How does a binder grip a surface that changes its chemistry from one patch to the next? That was the problem posed by this site on the N-terminal hotdog domain-containing protein of the bacterial acyl-ACP thioesterase family. A helix presented polar and charged side chains, neighboring strands offered hydrophobic groups and backbone, and a loop added leucines.

The target had this sequence: MERFEKKILVCKDDLDDLQHVNNVRYVQWIQDISKEHWQNVAPKEMKTGILWVVKNHNIDYASSAVLGDTILIKTHIAATKGAISVRCVEMYNNKTNQLLVRSHTEWCLLNALTLKPIRISEAIKEVFVSK

The binder began as this nanobody: QVQLVESGGGLVQAGGSLRLSCAASGRTSGITRMGWFRQAPGKEREFVAVVNVRTGRTDYAHSVKGRFTISRDNAKNTVYLQMNSLKPEDTAVYYCAVLSEIYDGIYKLYWGQGTQVTVSS

The two are predicted to dock like this:
């Protein structure tokens, strides 16, 4: 299973009134790494004429992060069925390896012109499996 | 969040016309496409028409080309479907759909509640 990773530094603008990372910010980061992964692995021609829409997020907030923490974010495709791709995102405190967030997001593949759901091809599945 | 309010459905004789409306409200700044789908009893929901909000480009299902016209009010987030020369096979629940960019390249598809169109022979 191919995994895609990145690190981010928690800044003041990421925090809520309790001085922890805002829960909405985690949702933004889940969406960011998902887009980045697809953009990184998919050839240009494969991206033409299709689009991914978010269908739902299921997010478990296990622990807090604070100003100055570095977060290691990892993602992979957990399951594929029909037009639906289920993406796992996990976030860890980079120093302590403590799990901060685990999520599963359903993404639906659409024809960009007609907005009709289309089956995820074997070619698309292969871009997430290689390497 | 995008809310969709549909209107204009009803009963009409074959050969007649109806005009459907769908007004979008809420977080409308991200809307990129507005369109119509329909679902007849026992059938899958099918594409009818779409307009690209940025370019004005329209596209239609083959079965409605030349009879249906999709249009948009530039000052309002409202899309219309003018349905002419209606046939009994056009009978369906018509759904408004809106594609919105909710966050930097992330999209969500919103649906209306549907409006019944019945074409009697």
């Amino acid at each position: 299973m191919e995994r895609f990773e990145k690190k981010i530094l928690v800044c003041k603008d990421d925090l809520d009134d309790l001085q922890h990372v805002n829960n909405v910010r985690y949702v933004q980061w889940i969406q960011d790494i998902s887009k980045e992964h697809w953009q990184n692995v998919a050839p240009k021609e494969m991206k033409t004429g299709i689009l991914w829409v978010v269908k739902n997020h299921n997010i478990d907030y296990a622990s807090s992060a604070v100003l100055g923490d570095t977060i290691l974010i990892k993602t992979h495709i957990a399951a594929t069925k029909g037009a639906i791709s289920v993406r796992c995102v996990e976030m860890y405190n980079n120093k302590t390896n403590q799990l901060l967030v685990r999520s599963h997001t359903e993404w639906c593949l659409l024809n960009a012109l007609t907005l009709k759901p289309i089956r995820i091809s074997e070619a698309i599945k292969e871009v997430f499996v290689s390497k | 969040q995008v809310q969709l309010v549909e209107s204009g459905g009803g009963l009409v004789q074959a050969g007649g016309s109806l005009r459907l409306s769908c007004a979008a409200s809420g977080r409308t700044s991200g809307i990129t496409r507005m369109g119509w789908f329909r679902q007849a009893p026992g059938k899958e929901r099918e594409f009818v028409a779409v307009v690209n909000v940025r370019t004005g480009r329209t596209d239609y299902a083959h079965s409605v080309k030349g009879r249906f016209t999709i249009s948009r009010d530039n000052a309002k987030n409202t899309v219309y479907l003018q349905m002419n020369s209606l046939k009994p096979e056009d009978t369906a629940v018509y759904y408004c759909a809106v594609l919105s960019e909710i966050y930097d390249g992330i999209y969500k598809l919103y649906w209306g509640q549907g409006t019944q169109v019945t074409v009697s022979s």

None of these binders was made or assayed, so every structure and every effect on binding is a prediction. Residues are numbered sequentially along each chain, without an antibody numbering scheme. All edits were to the binder, and each variant was built on the best design so far, the working design.

The first variant was L99->V, in CDR3, where the leucine rested against the target's L51 and L115. Predicted affinity fell sharply, and the complex had no reliable arrangement to inspect. Valine is shorter and branches closer to the backbone, so it may have failed to span the gap between strand and loop.

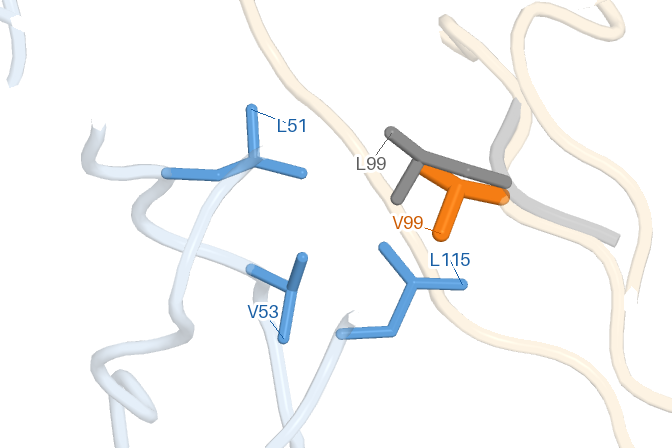
L99->V is shown near target L51, V53 and L115, with the old side chain gray, the new one orange and target residues blue. Dashes in these pictures mark polar contacts in a single prediction; the description keeps to bonds found in a majority of the models.

Next came D104->N/Y107->V/L109->A, all in CDR3. D104 made a salt bridge and a backbone hydrogen bond with target K35. Y107 lay against target L51 and paired backbone to backbone with V54, while L109 grazed the target's V53, L110 and L115. The combination was predicted to impair binding severely, and no dependable pose emerged. A charge and considerable hydrophobic surface had gone together, so no single edit could be blamed.

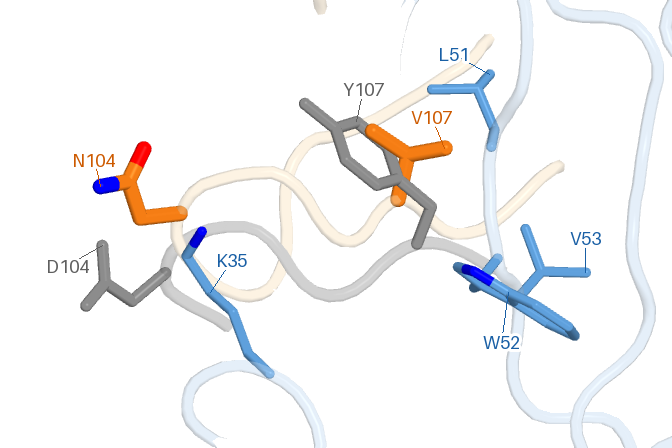
Y107->V and D104->N are shown with target K35, L51, W52 and V53.

Y103->I changed a CDR3 tyrosine that lay across Q28, Q31 and D32 of the target helix and hydrogen-bonded to D32. Predicted affinity dropped steeply, leaving the binder's placement uncertain. Isoleucine has neither a flat ring nor a hydroxyl, and probably made a poor partner for this polar patch.

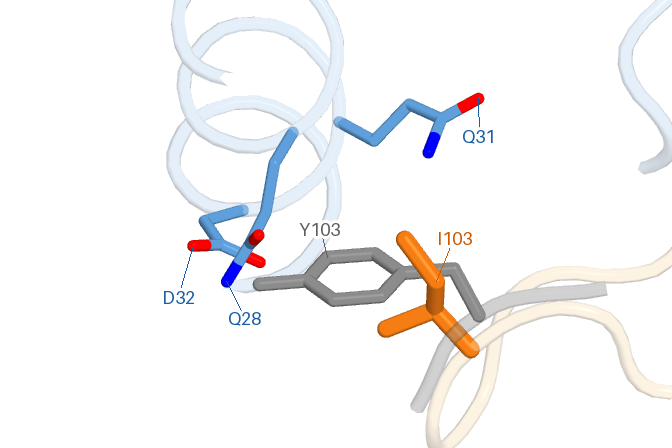
Y103->I is shown with target Q28, Q31 and D32.

With D104->P, the aspartate paired with target K35 gave way to proline. This was predicted to impair binding greatly, and the new contacts could not be trusted. Proline removes the charge and restricts the backbone, either of which might have mattered in this design.

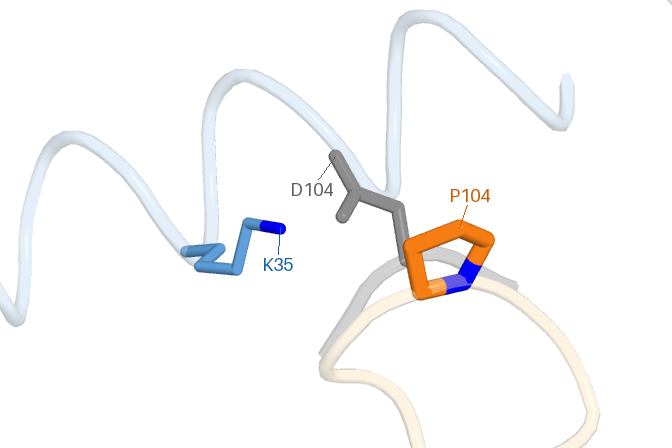
D104->P is shown beside target K35.

V50->M/Y103->E/Y107->L altered a CDR2 valine that brushed target L113, the tyrosine on the target helix, and the tyrosine beside target L51 and V54. Predicted affinity fell a long way, with no convincing docking. Glutamate might have been repelled by target D32, although the accompanying edits left the cause open.

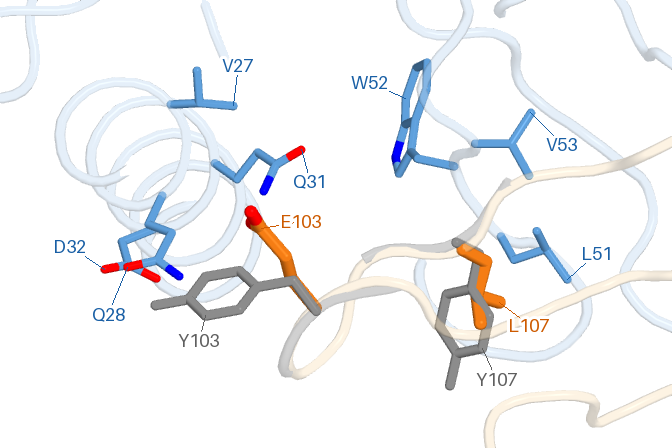
Y107->L and Y103->E are laid onto the earlier design's pose, near target V27, Q28, Q31, D32, L51, W52 and V53.

N52->D put a negative charge in CDR2, at a position with no lasting contact with the target. Predicted affinity rose, and this became the working design. The aspartate made no lasting contact either, so the interface did not explain the gain.

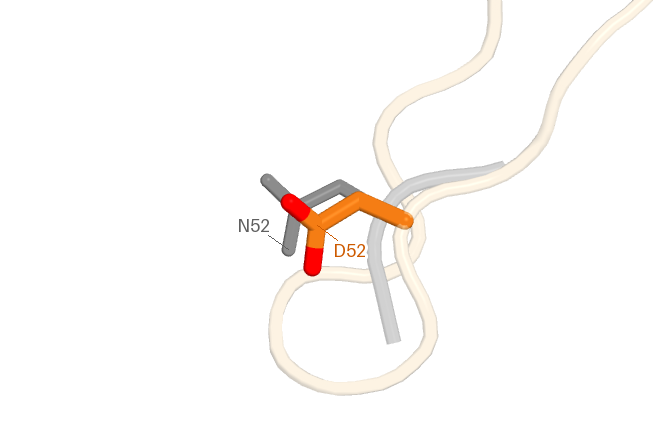
N52->D is shown with no target residue close enough to draw.

On that background came D104->N alone, at the residue salt-bridged to target K35. The edit was predicted to impair binding heavily, and the complex lost its well-defined pose. Asparagine keeps roughly the shape of aspartate without its charge, which suggested that the charge mattered in the design as it then stood.

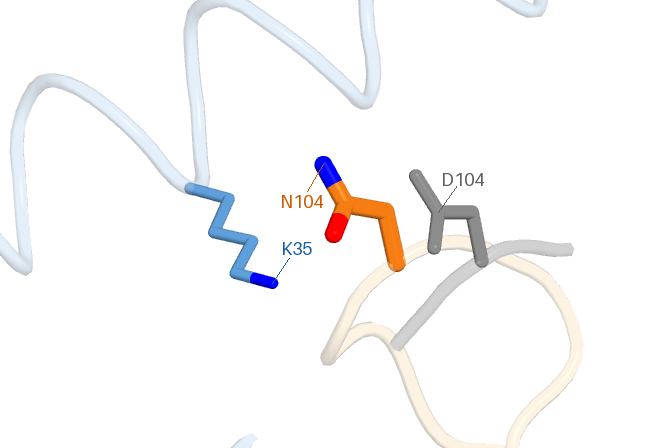
D104->N is shown beside target K35.

Y103->F removed only the hydroxyl from the tyrosine that met target Q28, Q31 and D32. Predicted affinity plunged, and no reliable complex remained. Since the ring was preserved, the likeliest explanation was the missing hydrogen bond to target D32.

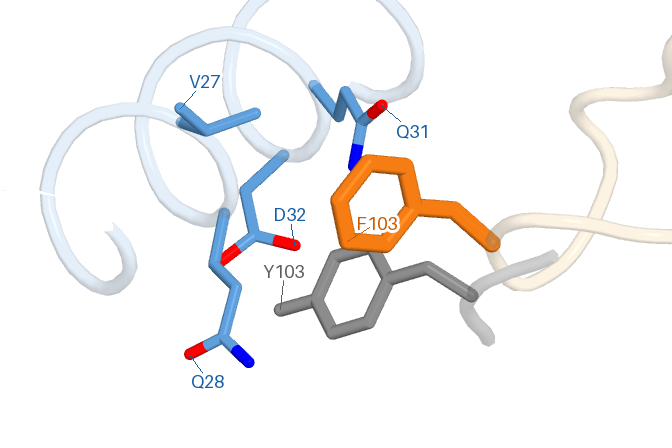
Y103->F is laid onto the earlier design's pose, near target V27, Q28, Q31 and D32.

L99->F/Y103->H/Y107->R reached across the site, changing the leucine between target L51 and L115, the tyrosine on the helix and the tyrosine along the strand. A large fall in predicted affinity followed, with no trustworthy pose. Crowding by phenylalanine, histidine's shorter reach and a charge beside target L51 were all plausible causes that this variant could not separate.

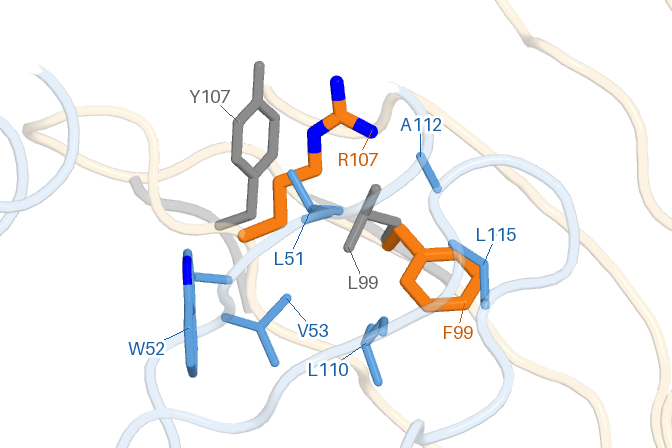
L99->F and Y107->R are laid onto the earlier design's pose, near target L51, W52, V53, L110, A112 and L115.

L109->F enlarged a CDR3 residue that only skimmed target V53, L110 and L115. It was predicted to impair binding severely, and the binder could no longer be placed with confidence. A light contact need not mean spare room, and the rigid ring may not have fitted.

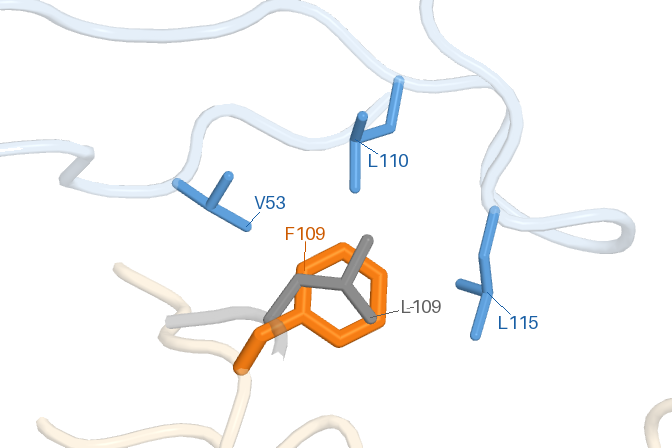
L109->F is shown with target V53, L110 and L115.

Then came D59->L/D104->W/I106->L. In CDR2, D59 sat against target L113. In CDR3, D104 held target K35, and I106 nestled among the target's Q31, K35 and W107. Predicted affinity fell.

The pose had shifted. The new tryptophan contacted target S34, K35, W38, W52 and W107 and made a backbone hydrogen bond to Q31. Binder L59 stayed on target L113, but L106 had no steady partner. Binder G105 gained a backbone pairing with target V54, Y107 reached target V53, and R33 moved its hydrogen bond from the backbone of target A112 to that of L113. Meanwhile, framework F37 and F47 let go of target L115 and T114, respectively. The tryptophan's broad footprint apparently did not repay what was lost elsewhere.

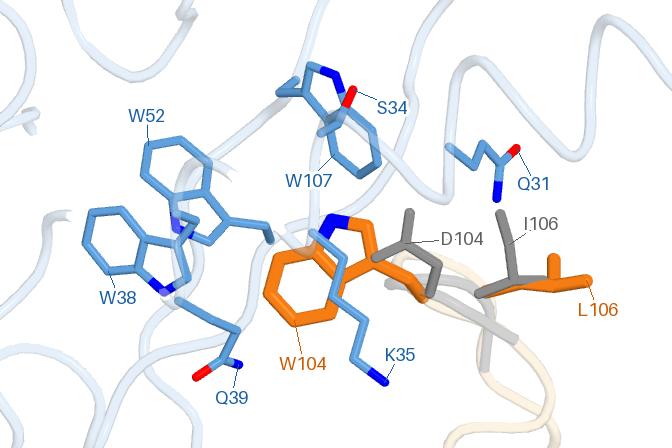
D104->W and I106->L are shown with the old binder laid onto the new pose, near target Q31, S34, K35, W38, Q39, W52 and W107.

G105->D added a side chain to a CDR3 glycine that had no persistent target contact. This was predicted to impair binding. The aspartate only brushed target K35, and binder Y103 lost its packing against Q31 of the helix. Glycine's flexibility may have helped the loop seat that tyrosine.

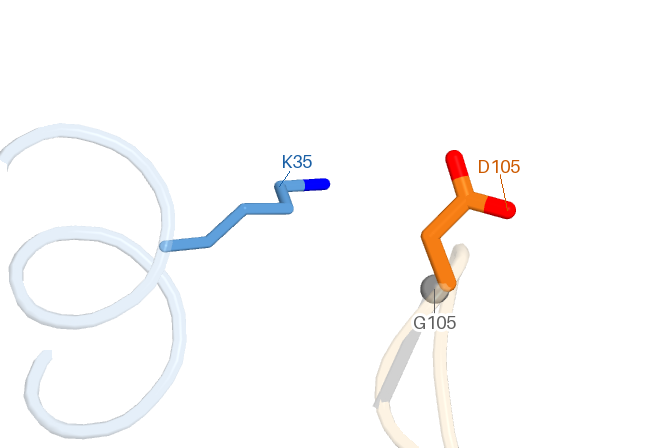
G105->D is shown beside target K35.

Y107->F took the hydroxyl from the tyrosine that leaned on target L51 and paired with the backbone of V54. Predicted affinity went down. Phenylalanine preserved both interactions, so the contacts offered no explanation for the loss.

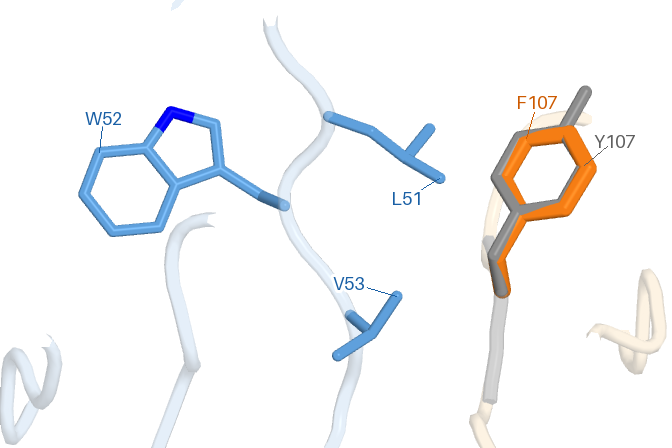
Y107->F is shown with target L51, W52 and V53.

D59->T replaced the CDR2 aspartate lying against target L113. Predicted affinity rose substantially, and the edit joined N52->D in the working design. Threonine touched target L113 and T114 only lightly, and binder R33 stopped packing against target L115, so added contact was not the explanation. Perhaps a small neutral residue avoided the cost of stripping water from a carboxylate beside a leucine. Leucine at position 59 had also removed that charge, but alongside other edits that could have masked a benefit.

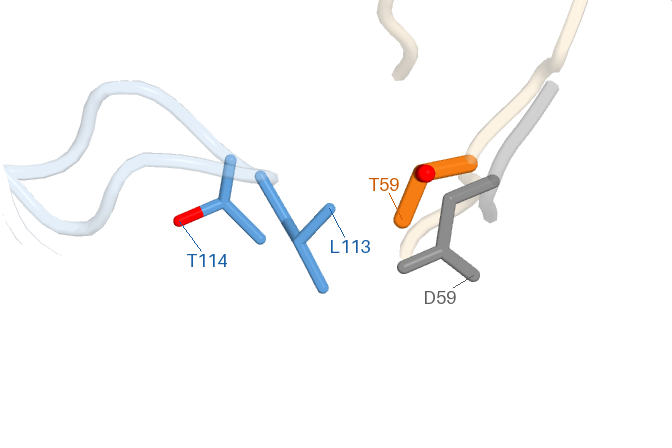
D59->T is shown with target L113 and T114.

R33->K/R54->G/D104->N made an edit in each CDR. R33 hydrogen-bonded to the backbone of target A112, R54 had no regular target partner, and D104 still formed its salt bridge with target K35. The set was predicted to improve binding, and all three edits entered the working design.

Binder K33 now lay against target L115, G54 remained out of contact, and N104 kept the backbone hydrogen bond to target K35 without the salt bridge. D104->N alone had been very costly earlier, so the need for that charge seemed to depend on the surrounding sequence. No individual edit could be credited with the gain.

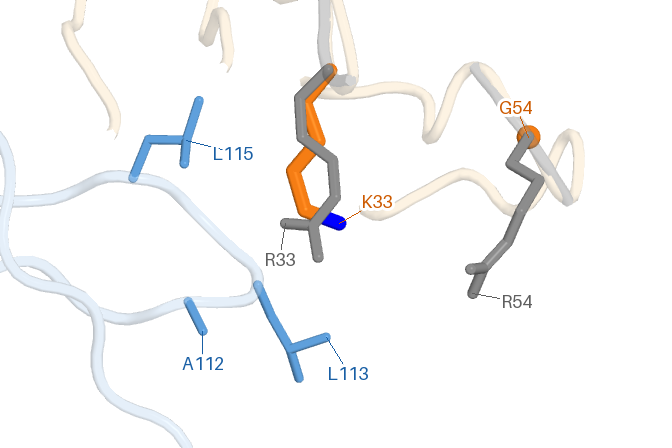
R33->K and R54->G are shown with target A112, L113 and L115.

Y103->F came up again in this new background, where the tyrosine still covered target Q28, Q31 and D32 and hydrogen-bonded to D32. Predicted affinity fell steeply, and the pose became unreliable. The hydroxyl thus appeared to matter in both backgrounds.

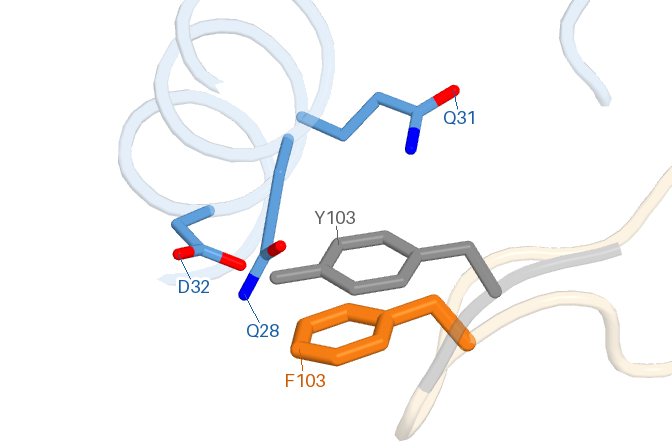
Y103->F is shown with target Q28, Q31 and D32.

N104->P/I106->V/K108->R lay entirely within CDR3. N104 had its backbone bond to target K35, I106 pressed against target Q31, K35 and W107, and K108 grazed target V53, V54 and K55. Together the edits were predicted to impair binding greatly.

Proline retained the backbone bond. Valine kept target Q31 and W107 but lost K35, arginine skimmed only V53 and V54, and binder F37 lost contact with target K116. Thinner packing or a stiffer loop could have contributed, but neither was isolated here.

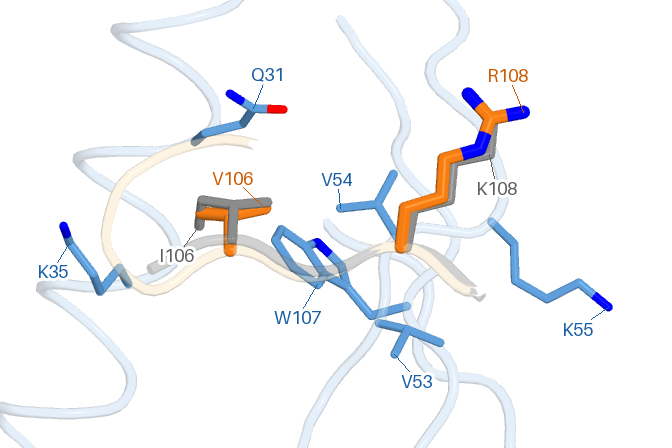
I106->V and K108->R are shown with target Q31, K35, V53, V54, K55 and W107.

I106->N put an amide in place of the hydrocarbon lodged among target Q31, K35 and W107. The fall in predicted affinity was large, and no credible pose was found. That niche, lined partly by a tryptophan ring and a lysine's aliphatic stem, probably offered asparagine little in return for shedding its water.

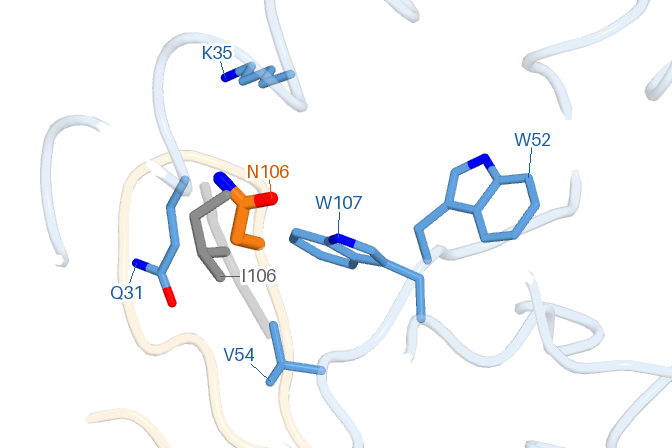
I106->N is shown with target Q31, K35, W52, V54 and W107.

The best design overall therefore carried R33->K/N52->D/R54->G/D59->T/D104->N. It was predicted to bind far better than the starting nanobody, through a confidently modelled interface.

Its sequence was: QVQLVESGGGLVQAGGSLRLSCAASGRTSGITKMGWFRQAPGKEREFVAVVDVGTGRTTYAHSVKGRFTISRDNAKNTVYLQMNSLKPEDTAVYYCAVLSEIYNGIYKLYWGQGTQVTVSS

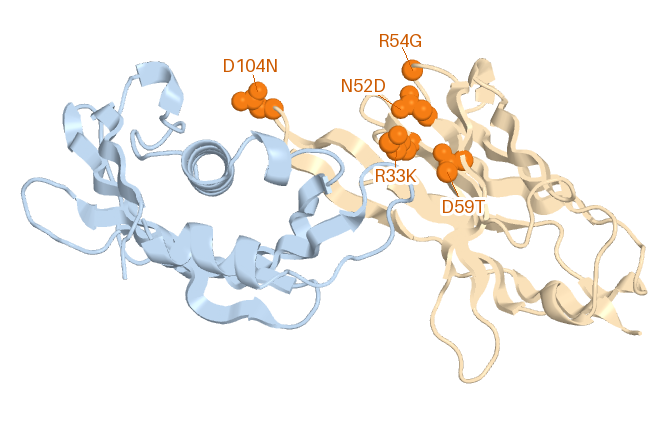
The whole final complex is shown with the target pale blue, the binder pale orange and the side chains that differ from the start as orange spheres.

So what did this target want from a binder? On the helix, the predictions favored tyrosine at binder position 103, with its ring against the surface and a hydrogen bond to target D32. Beside it they favored a flexible G105 and a hydrophobic I106 reaching toward target W107. Position 104 supplied a backbone bond to target K35, with asparagine acceptable only in the company of other edits. Along the strands, they favored binder Y107, lying on target L51 and pairing with V54, and binder L99, bridging target L51 and L115.

At the target's loop, the favored design used framework F37 and F47 to cover T114, L115 and K116, with binder K33 also meeting L115, although none of those binder positions was varied alone. The clearest single gain in predicted affinity came from a small, neutral threonine at 59, and aspartate at 52 helped without a steady contact. The predictions argued against removing the hydroxyl from Y103 or Y107, shortening L99, enlarging L109, making I106 polar, or accepting new contacts at the cost of the framework's hold on the loop.